The site on this bacterial thioredoxin-dependent peroxiredoxin posed a mixed chemical problem. A nanobody had to fit around a cysteine-bearing helix tip and an adjacent pair of strands, where exposed backbone, hydrophobic side chains and charges of both signs lay close together.

Target sequence: MAISLKEGDKAIDFTLPVSENESVSLKDFKGKNVILYFYPKDNTPGCTTQAKNFRDHMLKFKELNTEIIGVSKDDLKSHGKFSGEHCLPFRIASDYESDVCEQYGVWEQKSFMGRKYMGITRSTFLIDKEGTIRKIWPEVSVKTHIDEVLKEIKKL

Starting nanobody: QVQLVESGGGSVQAGGSLRLSCAASGTDLDDLQMGWFRQAPGKEREGVAALPPDYDLIYYADSVKGRFTVSLDNAKNTVYLQMNSLKPEDTALYYCAAAKPSTTDVSGVKGFAYWGQGTQVTVSA

Folding the sequences together gives this model.
């Protein structure tokens, strides 16, 4: 993992498209906690399960004054299909034409069966109402992640 | 801990088809990178087909491209190997294998931490 950000650092601001007509910037969420999560690829099993888990707990996140932003390198067409097919009530932003994943240190060289490729390591950043990083999960285990995230938000 | 159970092996004449199944059970199954390996008598274990569930990078050995198809049923945590146009040289013990999700190198036999016991495939001329 090449993440150089630490707990206590200010989160890196960005502006990324969420649709053809809408973009999101991290600074727009001052006054709310933010779960900023990076995932490898739309419509793969782990990424689908993670997104559904966030969806299925949205009431709890809202009660905790917390917004969720997912980020991947997929384009907007892919995100639109992924979000629509699973009724995702939170924003997923496209880093297809930008370098936010690189800035957060989650875009890494990987190898699979002798082939080298670049990919996102599944990571989550808990950002408080002032834009300060309070917890980093540098390599997420999907099964336990929602409970871990809710637990950390309650400490804020 | 991951447990892998293969099924679907057997004997078939050249030109025939078989479908192997590998059911995964245990904890932390959502991000497993799963694949099929084989070992013929007197040969080293070799990769046949594999896919990581979170990446759209499907591996096939050159000797099986166009004849074998790997697929995943995420709801059942089961990986399949559809083997068509079988040849006598496909005769081998076929193993299902899995690697934990990682940011590090997952290459060949050494990268896979979990293995099944294998299912025999025999292709007669």
């Amino acid at each position: 993992m090449a993440i150089s950000l630490k707990e206590g650092d200010k989160a890196i601001d960005f502006t990324l498209p969420v649709s053809e007509n809408e973009s999101v910037s991290l600074k727009d969420f001052k006054g709310k906690n933010v779960i900023l999560y990076f995932y490898p690829k739309d419509n793969t099993p782990g990424c689908t399960t993670q997104a559904k888990n966030f969806r299925d707990h949205m009431l709890k996140f809202k009660e905790l004054n917390t917004e969720i932003i997912g980020v991947s390198k997929d384009d907007l067409k892919s995100h639109g299909k992924f979000s629509g097919e699973h009724c995702l009530p939170f924003r997923i932003a496209s880093d297809y034409e930008s370098d936010v994943c690189e800035q957060y240190g989650v875009w890494e060289q990987k190898s699979f069966m002798g082939r080298k490729y670049m990919g996102i390591t599944r990571s989550t950043f808990l950002i408080d109402k002032e834009g300060t990083i309070r917890k980093i999960w540098p390599e997420v285990s999907v099964k336990t992640h929602i409970d871990e995230v809710l637990k950390e938000i309650k400490k804020l | 801990q991951v447990q892998l159970v293969e099924s679907g092996g057997g004997s078939v004449q050249a030109g025939g088809s078989l479908r192997l199944s590998c059911a995964a059970s245990g904890t932390d199954l959502d991000d497993l990178q799963m694949g099929w390996f084989r070992q013929a008598p007197g040969k080293e274990r070799e990769g046949v087909a594999a896919l990581p569930p979170d990446y759209d990078l499907i591996y096939y050995a050159d000797s099986v491209k166009g004849r074998f198809t790997v697929s995943l049923d995420n709801a059942k945590n089961t990986v399949y190997l559809q083997m068509n146009s079988l040849k006598p040289e496909d005769t081998a013990l076929y193993y299902c294998a899995a690697a934990k999700p990682s940011t590090t190198d997952v290459s060949g036999v050494k990268g896979f931490a979990y293995w099944g016991q294998g299912t025999q495939v025999t292709v007669s001329a």

Residues are numbered sequentially along each chain, without an antibody numbering scheme. All structures and effects on binding were computed, and none was tested experimentally. Substitutions were made in the binder, and each mutant was built on and compared with the baseline, the best design up to that point.

## Mutant 1: T104R and S107D

Together, T104R and S107D likely favored complex formation. Both CDR3 positions had only grazed the target. R104 now formed a salt bridge with target E108 and a hydrogen bond to the backbone of target Q109, while D107 hydrogen-bonded to target S111 and the backbone of M113 and G114. Either set of polar contacts could explain the gain, and the pair became the baseline.

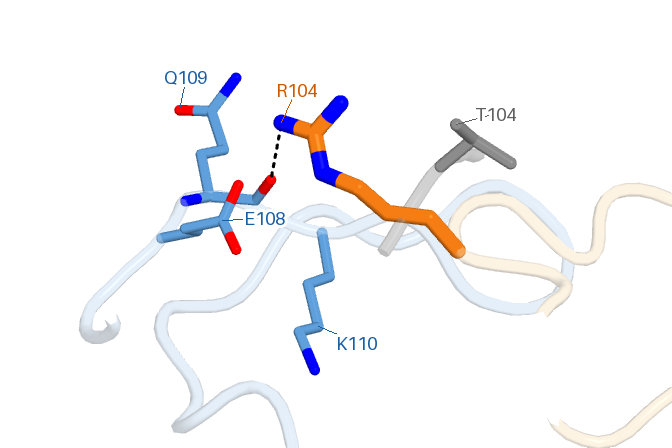
T104R beside target E108, Q109 and K110, with the old side chain gray, the new one orange and target residues blue. In every panel, a dashed line is a polar contact in that particular model; the description keeps to bonds found in a majority of the models.

## Mutant 2: D30I and P52R

Under D30I and P52R, predicted binding was far better. In CDR1, I30 gave up the aspartate's hydrogen bonds but still packed against target P45 and G46, a plausible home for a nonpolar side chain. In CDR2, R52 kept the proline's contact with target F112 and added a hydrogen bond to target Y117, despite approaching the positive target K110. Their contributions were not separated, and both entered the baseline.

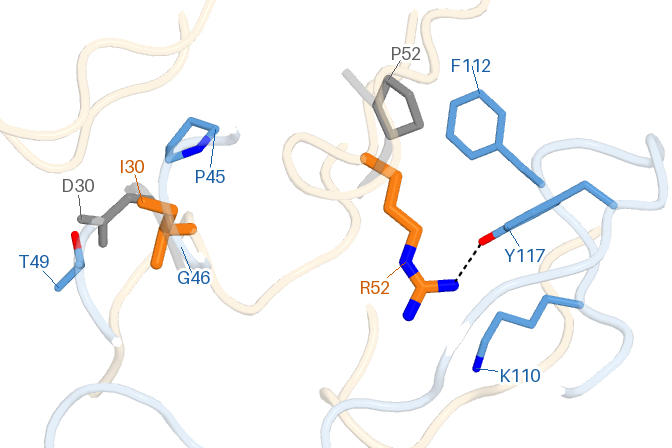
D30I and P52R with target P45, G46, T49, K110, F112 and Y117.

## Mutant 3: P101K and R104K

If P101K and R104K were made, binding would probably be little changed. In CDR3, K104 preserved the salt bridge to target E108. K101 reached target S141 and the backbone of V140, which the proline had not, but its charge lay near target R122 and may have offset those contacts. The baseline stood.

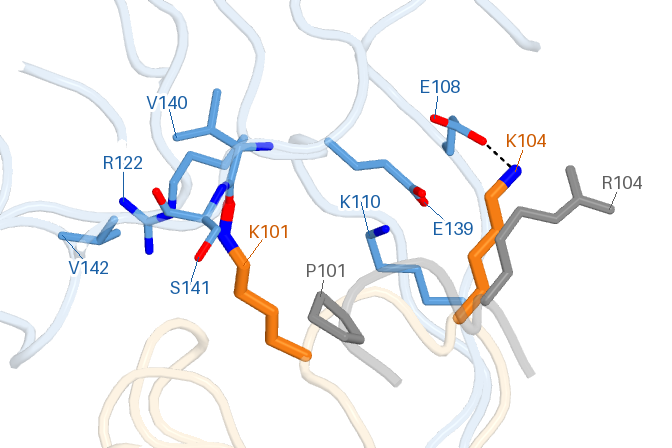
P101K and R104K with target E108, R122, V140 and S141.

## Mutant 4: I58F and Y59W

I58F with Y59W likely left complex formation unaffected. CDR2 position 58 remained at the fringe of target F112, and W59 covered target F112 and M113 as the tyrosine had. The larger rings apparently found little extra surface, and neither was kept.

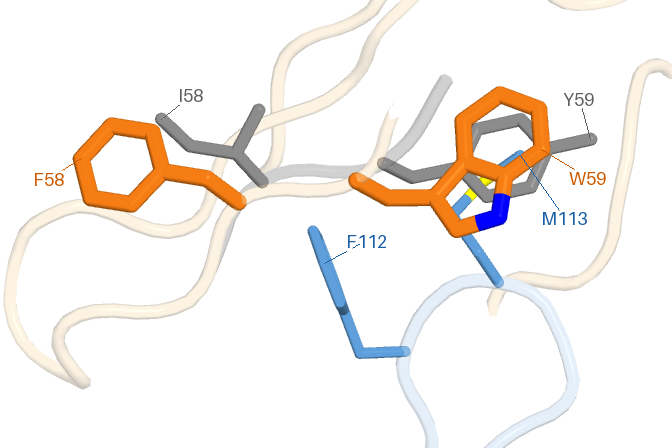
I58F and Y59W beside target F112 and M113.

## Mutant 5: V106L

Under V106L, modeled binding improved. This CDR3 residue retained backbone hydrogen bonds to target S111 and M113, lost the one to G114, and gained packing against target F112. Leucine's extra reach toward the aromatic ring was a plausible cause, although binder I30 and D31 also picked up contacts at target V142 and S141, respectively. L106 joined the baseline.

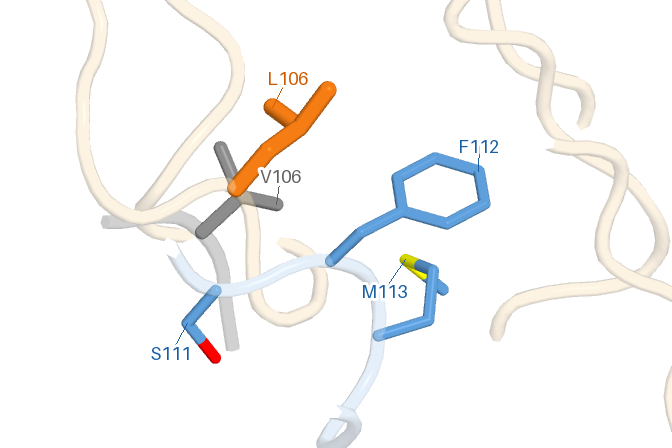
V106L with target S111, F112 and M113.

## Mutant 6: P53N

Introducing P53N would probably compromise binding. The CDR2 proline had packed against target P45, whereas asparagine only skimmed target T44 and P45. Losing that nonpolar contact, and perhaps the stiffness proline gave the loop, could account for the decline. P53 stayed.

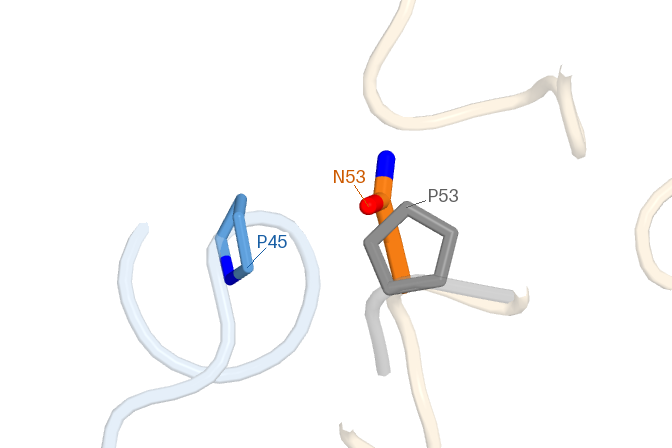
P53N next to target P45.

## Mutant 7: P101M and R104N

P101M and R104N likely made little difference to complex formation. M101 found no lasting contact, but the proline had offered little. N104 hydrogen-bonded to target E108 and K110 and retained the arginine's backbone bond to target S111. A positive charge at 104 thus seemed dispensable in this pairing, and the baseline was unchanged.

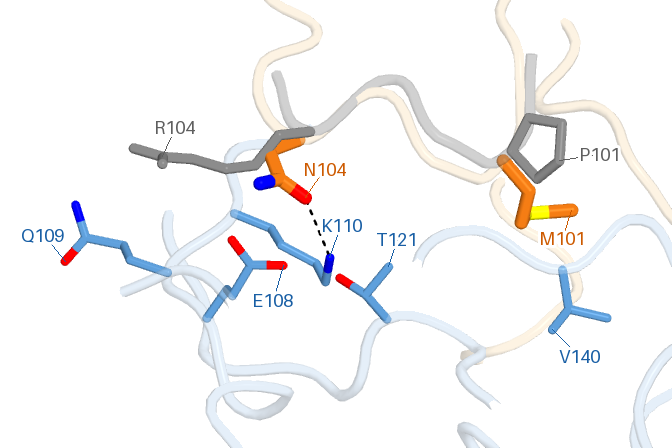
P101M and R104N with target E108, Q109, K110 and V140.

## Mutant 8: D31Y and D54F

With D31Y and D54F, predicted binding was far worse, and the pair was dropped. The mutant could not be placed reliably on the target, so its contacts were unknown. In the baseline, D31 of CDR1 had hydrogen-bonded to target S141 and the backbone of V142 and K143. D54 of CDR2 had nestled against target P40 and C47, hydrogen-bonded to T44 and the G46 backbone, and formed a salt bridge with R122. Aromatic rings presumably could not reproduce these carboxylate networks.

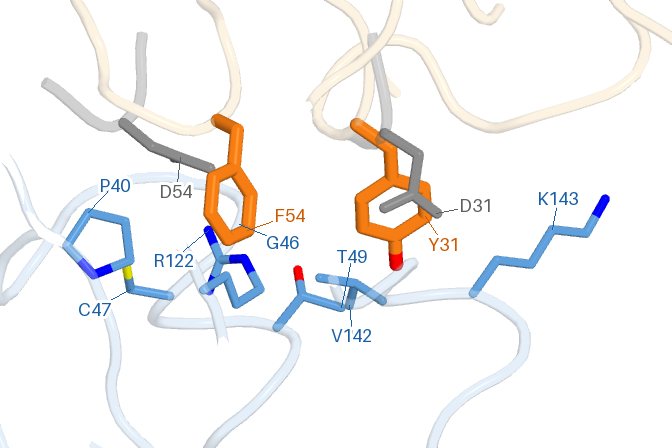
D31Y and D54F laid onto the earlier design's pose, with target P40, G46, C47, R122, V142 and K143.

## Mutant 9: L57Y

If L57Y were made, binding would probably suffer. The CDR2 tyrosine kept leucine's packing on target F112 and Y117 and also reached R115, but binder D54 lost its hydrogen bond to target T44. The bulkier ring may have nudged the loop out of place. L57 was retained.

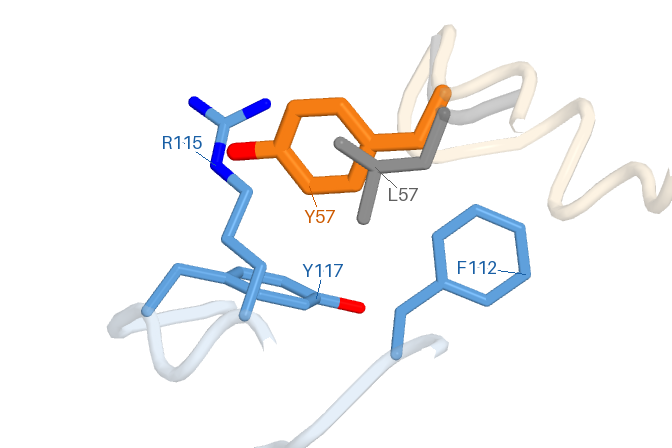
L57Y among target F112, R115 and Y117.

## Mutant 10: D54W and L57A

D54W with L57A likely disfavored complex formation strongly. W54 lay against target P40 and R122 but lacked the aspartate's salt bridge and its bond to the target G46 backbone. A57 still touched target F112 but fell short of Y117. Either loss could have contributed, and neither substitution was kept.

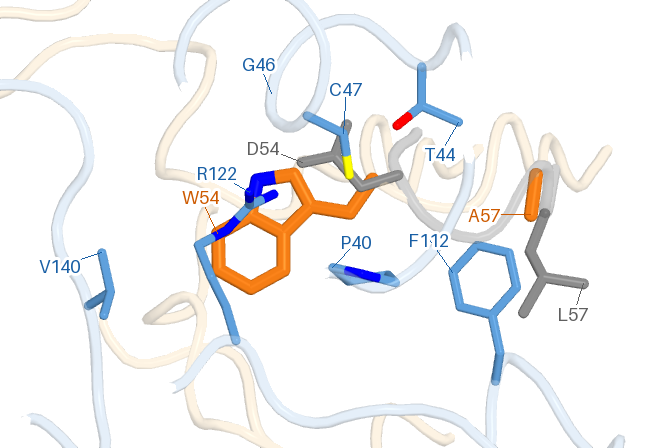
D54W and L57A with target P40, T44, G46, F112 and R122.

## Mutant 11: D54Y and G108P

Under D54Y and G108P, computed binding was much worse. Y54 hydrogen-bonded to target R122, but without charge pairing or the bonds to target T44 and G46. P108 added packing on target M113, though replacing glycine may have strained CDR3. Every aromatic tried at 54 had now accompanied a large decline, which suggested a need for the small carboxylate, although each came with a second substitution. The baseline stood.

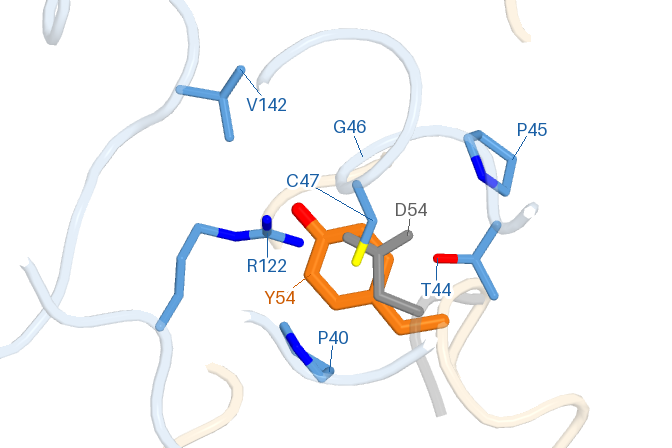
D54Y with target P40, T44, G46, C47 and R122.

## Mutant 12: I58V

Making I58V would probably leave binding untouched. Valine, like isoleucine and phenylalanine before it, hardly met target F112, so this CDR2 side chain appeared to contribute little. I58 stayed.

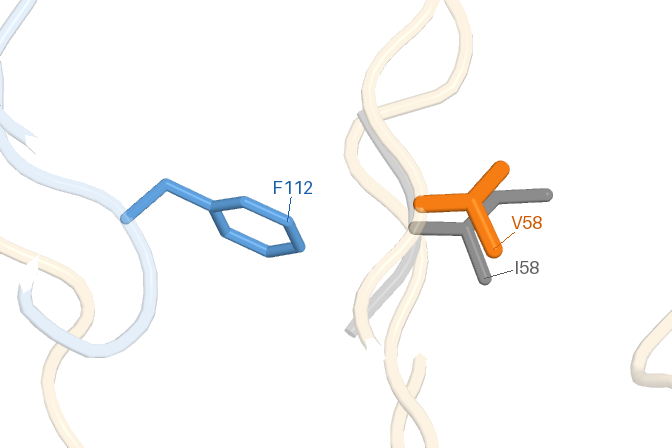
I58V near target F112.

## Mutant 13: D105L

D105L likely disfavored complex formation. The CDR3 aspartate had rested on target S111 and hydrogen-bonded to its backbone, which a leucine side chain could not do. L105 made only glancing contact, and binder D31 also lost its bond to target S141. The strand edge seemed to suit a polar partner, and D105 remained.

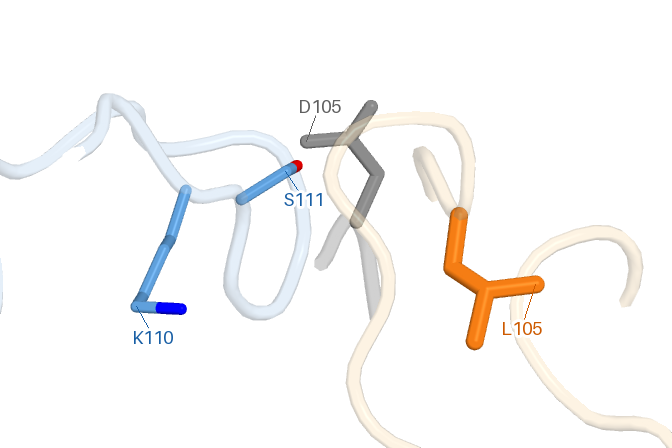
D105L beside target K110 and S111.

## Mutant 14: D31S and Y59N

Under D31S and Y59N, predicted binding fell sharply. N59 maintained the packing on target F112 and M113 and added hydrogen bonds to target R115 and the M113 backbone. S31, however, had no persistent contact where aspartate had gripped target S141 through K143. That loss was the more evident explanation, though it was not isolated. Both substitutions were discarded.

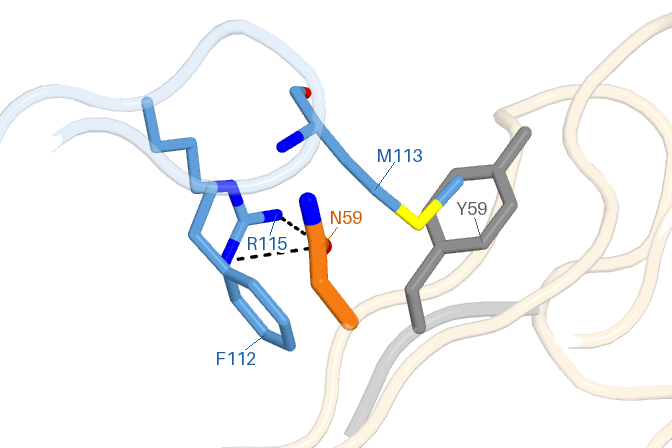
Y59N with target F112, M113 and R115.

## Mutant 15: Y55W and L57D

If Y55W and L57D were made, binding would probably be severely compromised. In CDR2, W55 kept most of the tyrosine's contacts, including a hydrogen bond to the target I120 backbone, but lost target G119. D57 gained a salt bridge with target R115 while losing contact with Y117. A charge beside the target's aromatic rings, or a poorly fitting indole, may have outweighed the new ion pair. The baseline was retained.

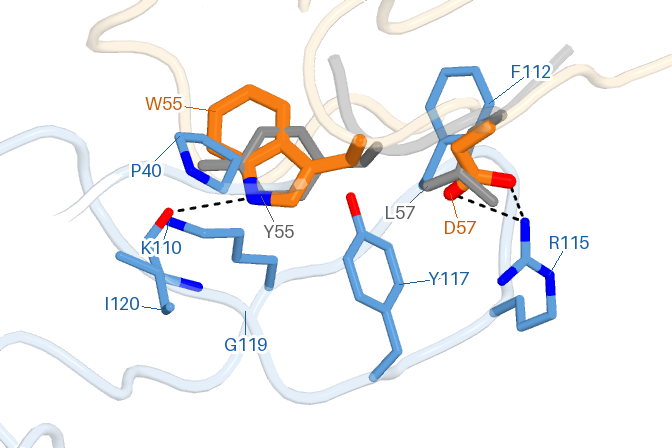
Y55W and L57D with target P40, F112, R115, Y117, G119 and I120.

## Mutant 16: D31I and L106N

D31I with L106N likely weakened the complex. I31 packed on target V142 but lost the aspartate's hydrogen bonds. N106 lost both the packing on target F112 and the backbone pairing with target S111 and M113. Each position had apparently received the opposite polarity to what its surroundings suited, and neither change was kept.

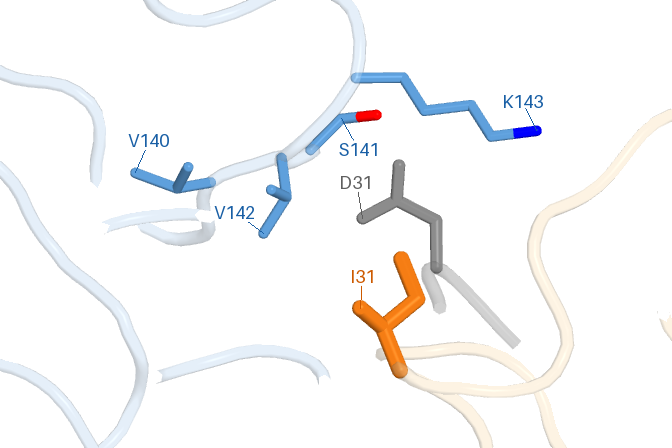
D31I beside target V140, S141, V142 and K143.

## Mutant 17: I30A and L106V

Under I30A and L106V, modeled binding was worse. A30 touched only target P45, whereas isoleucine had also reached T49 and V142. V106 still bonded to the target backbone but lost target F112. The decline agreed with the earlier gain from V106L alone, leaving the cost of I30A uncertain. The baseline stood.

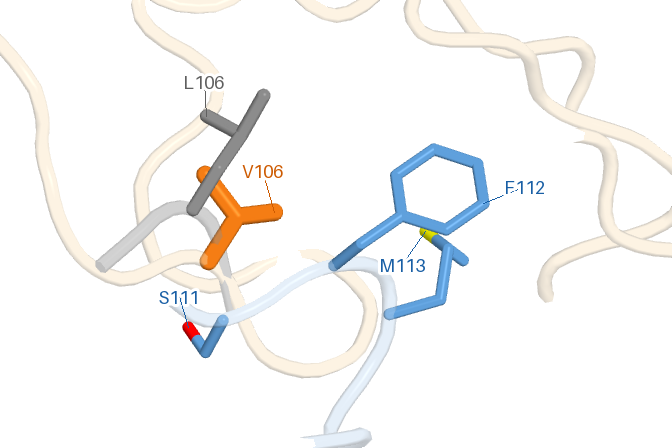
L106V with target S111, F112 and M113.

## Mutant 18: D28N

If D28N were made, binding would probably stay about the same. Both CDR1 side chains lay against target K143 without a salt bridge, so the charge seemed to matter little. D28 was kept.

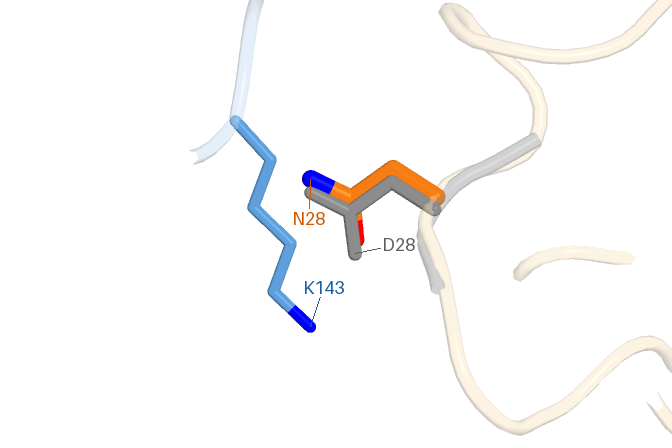
D28N next to target K143.

## What the predictions favored

The best design was mutant 5, carrying D30I, P52R, T104R, V106L and S107D. It had a confidently modeled interface and was predicted to bind far better than the starting nanobody.

Final nanobody: QVQLVESGGGSVQAGGSLRLSCAASGTDLIDLQMGWFRQAPGKEREGVAALRPDYDLIYYADSVKGRFTVSLDNAKNTVYLQMNSLKPEDTALYYCAAAKPSTRDLDGVKGFAYWGQGTQVTVSA

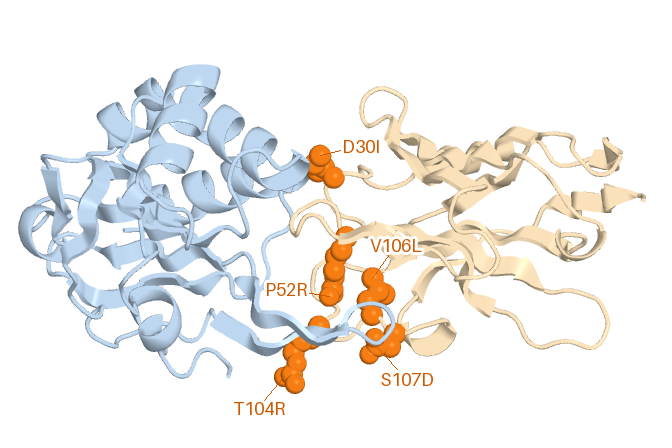
The final complex, with the target pale blue, the binder pale orange and side chains that differ from the start as orange spheres.

The predictions favored small carboxylates facing exposed target backbone: binder D54 at target T44, G46 and R122, D31 at target S141 through K143, and D105 and D107 along target S111 through G114. Nonpolar contacts complemented them, with binder I30 and P53 on target P45, and L57 and L106 on target F112. Binder R52 and Y55 combined packing with hydrogen bonding around target Y117. Only positions 53, 57, 105 and 106 had effects shown by single substitutions, so support for the rest was less direct.

Binder positions 28, 58, 101 and 104 tolerated the alternatives tried, with 104 always remaining polar, and 59 accepted tryptophan. The changes to avoid were aromatics at 54, loss of aspartate at 31 or 105, asparagine at 53, a shorter or polar residue at 106, and ringed, tiny or charged replacements for L57.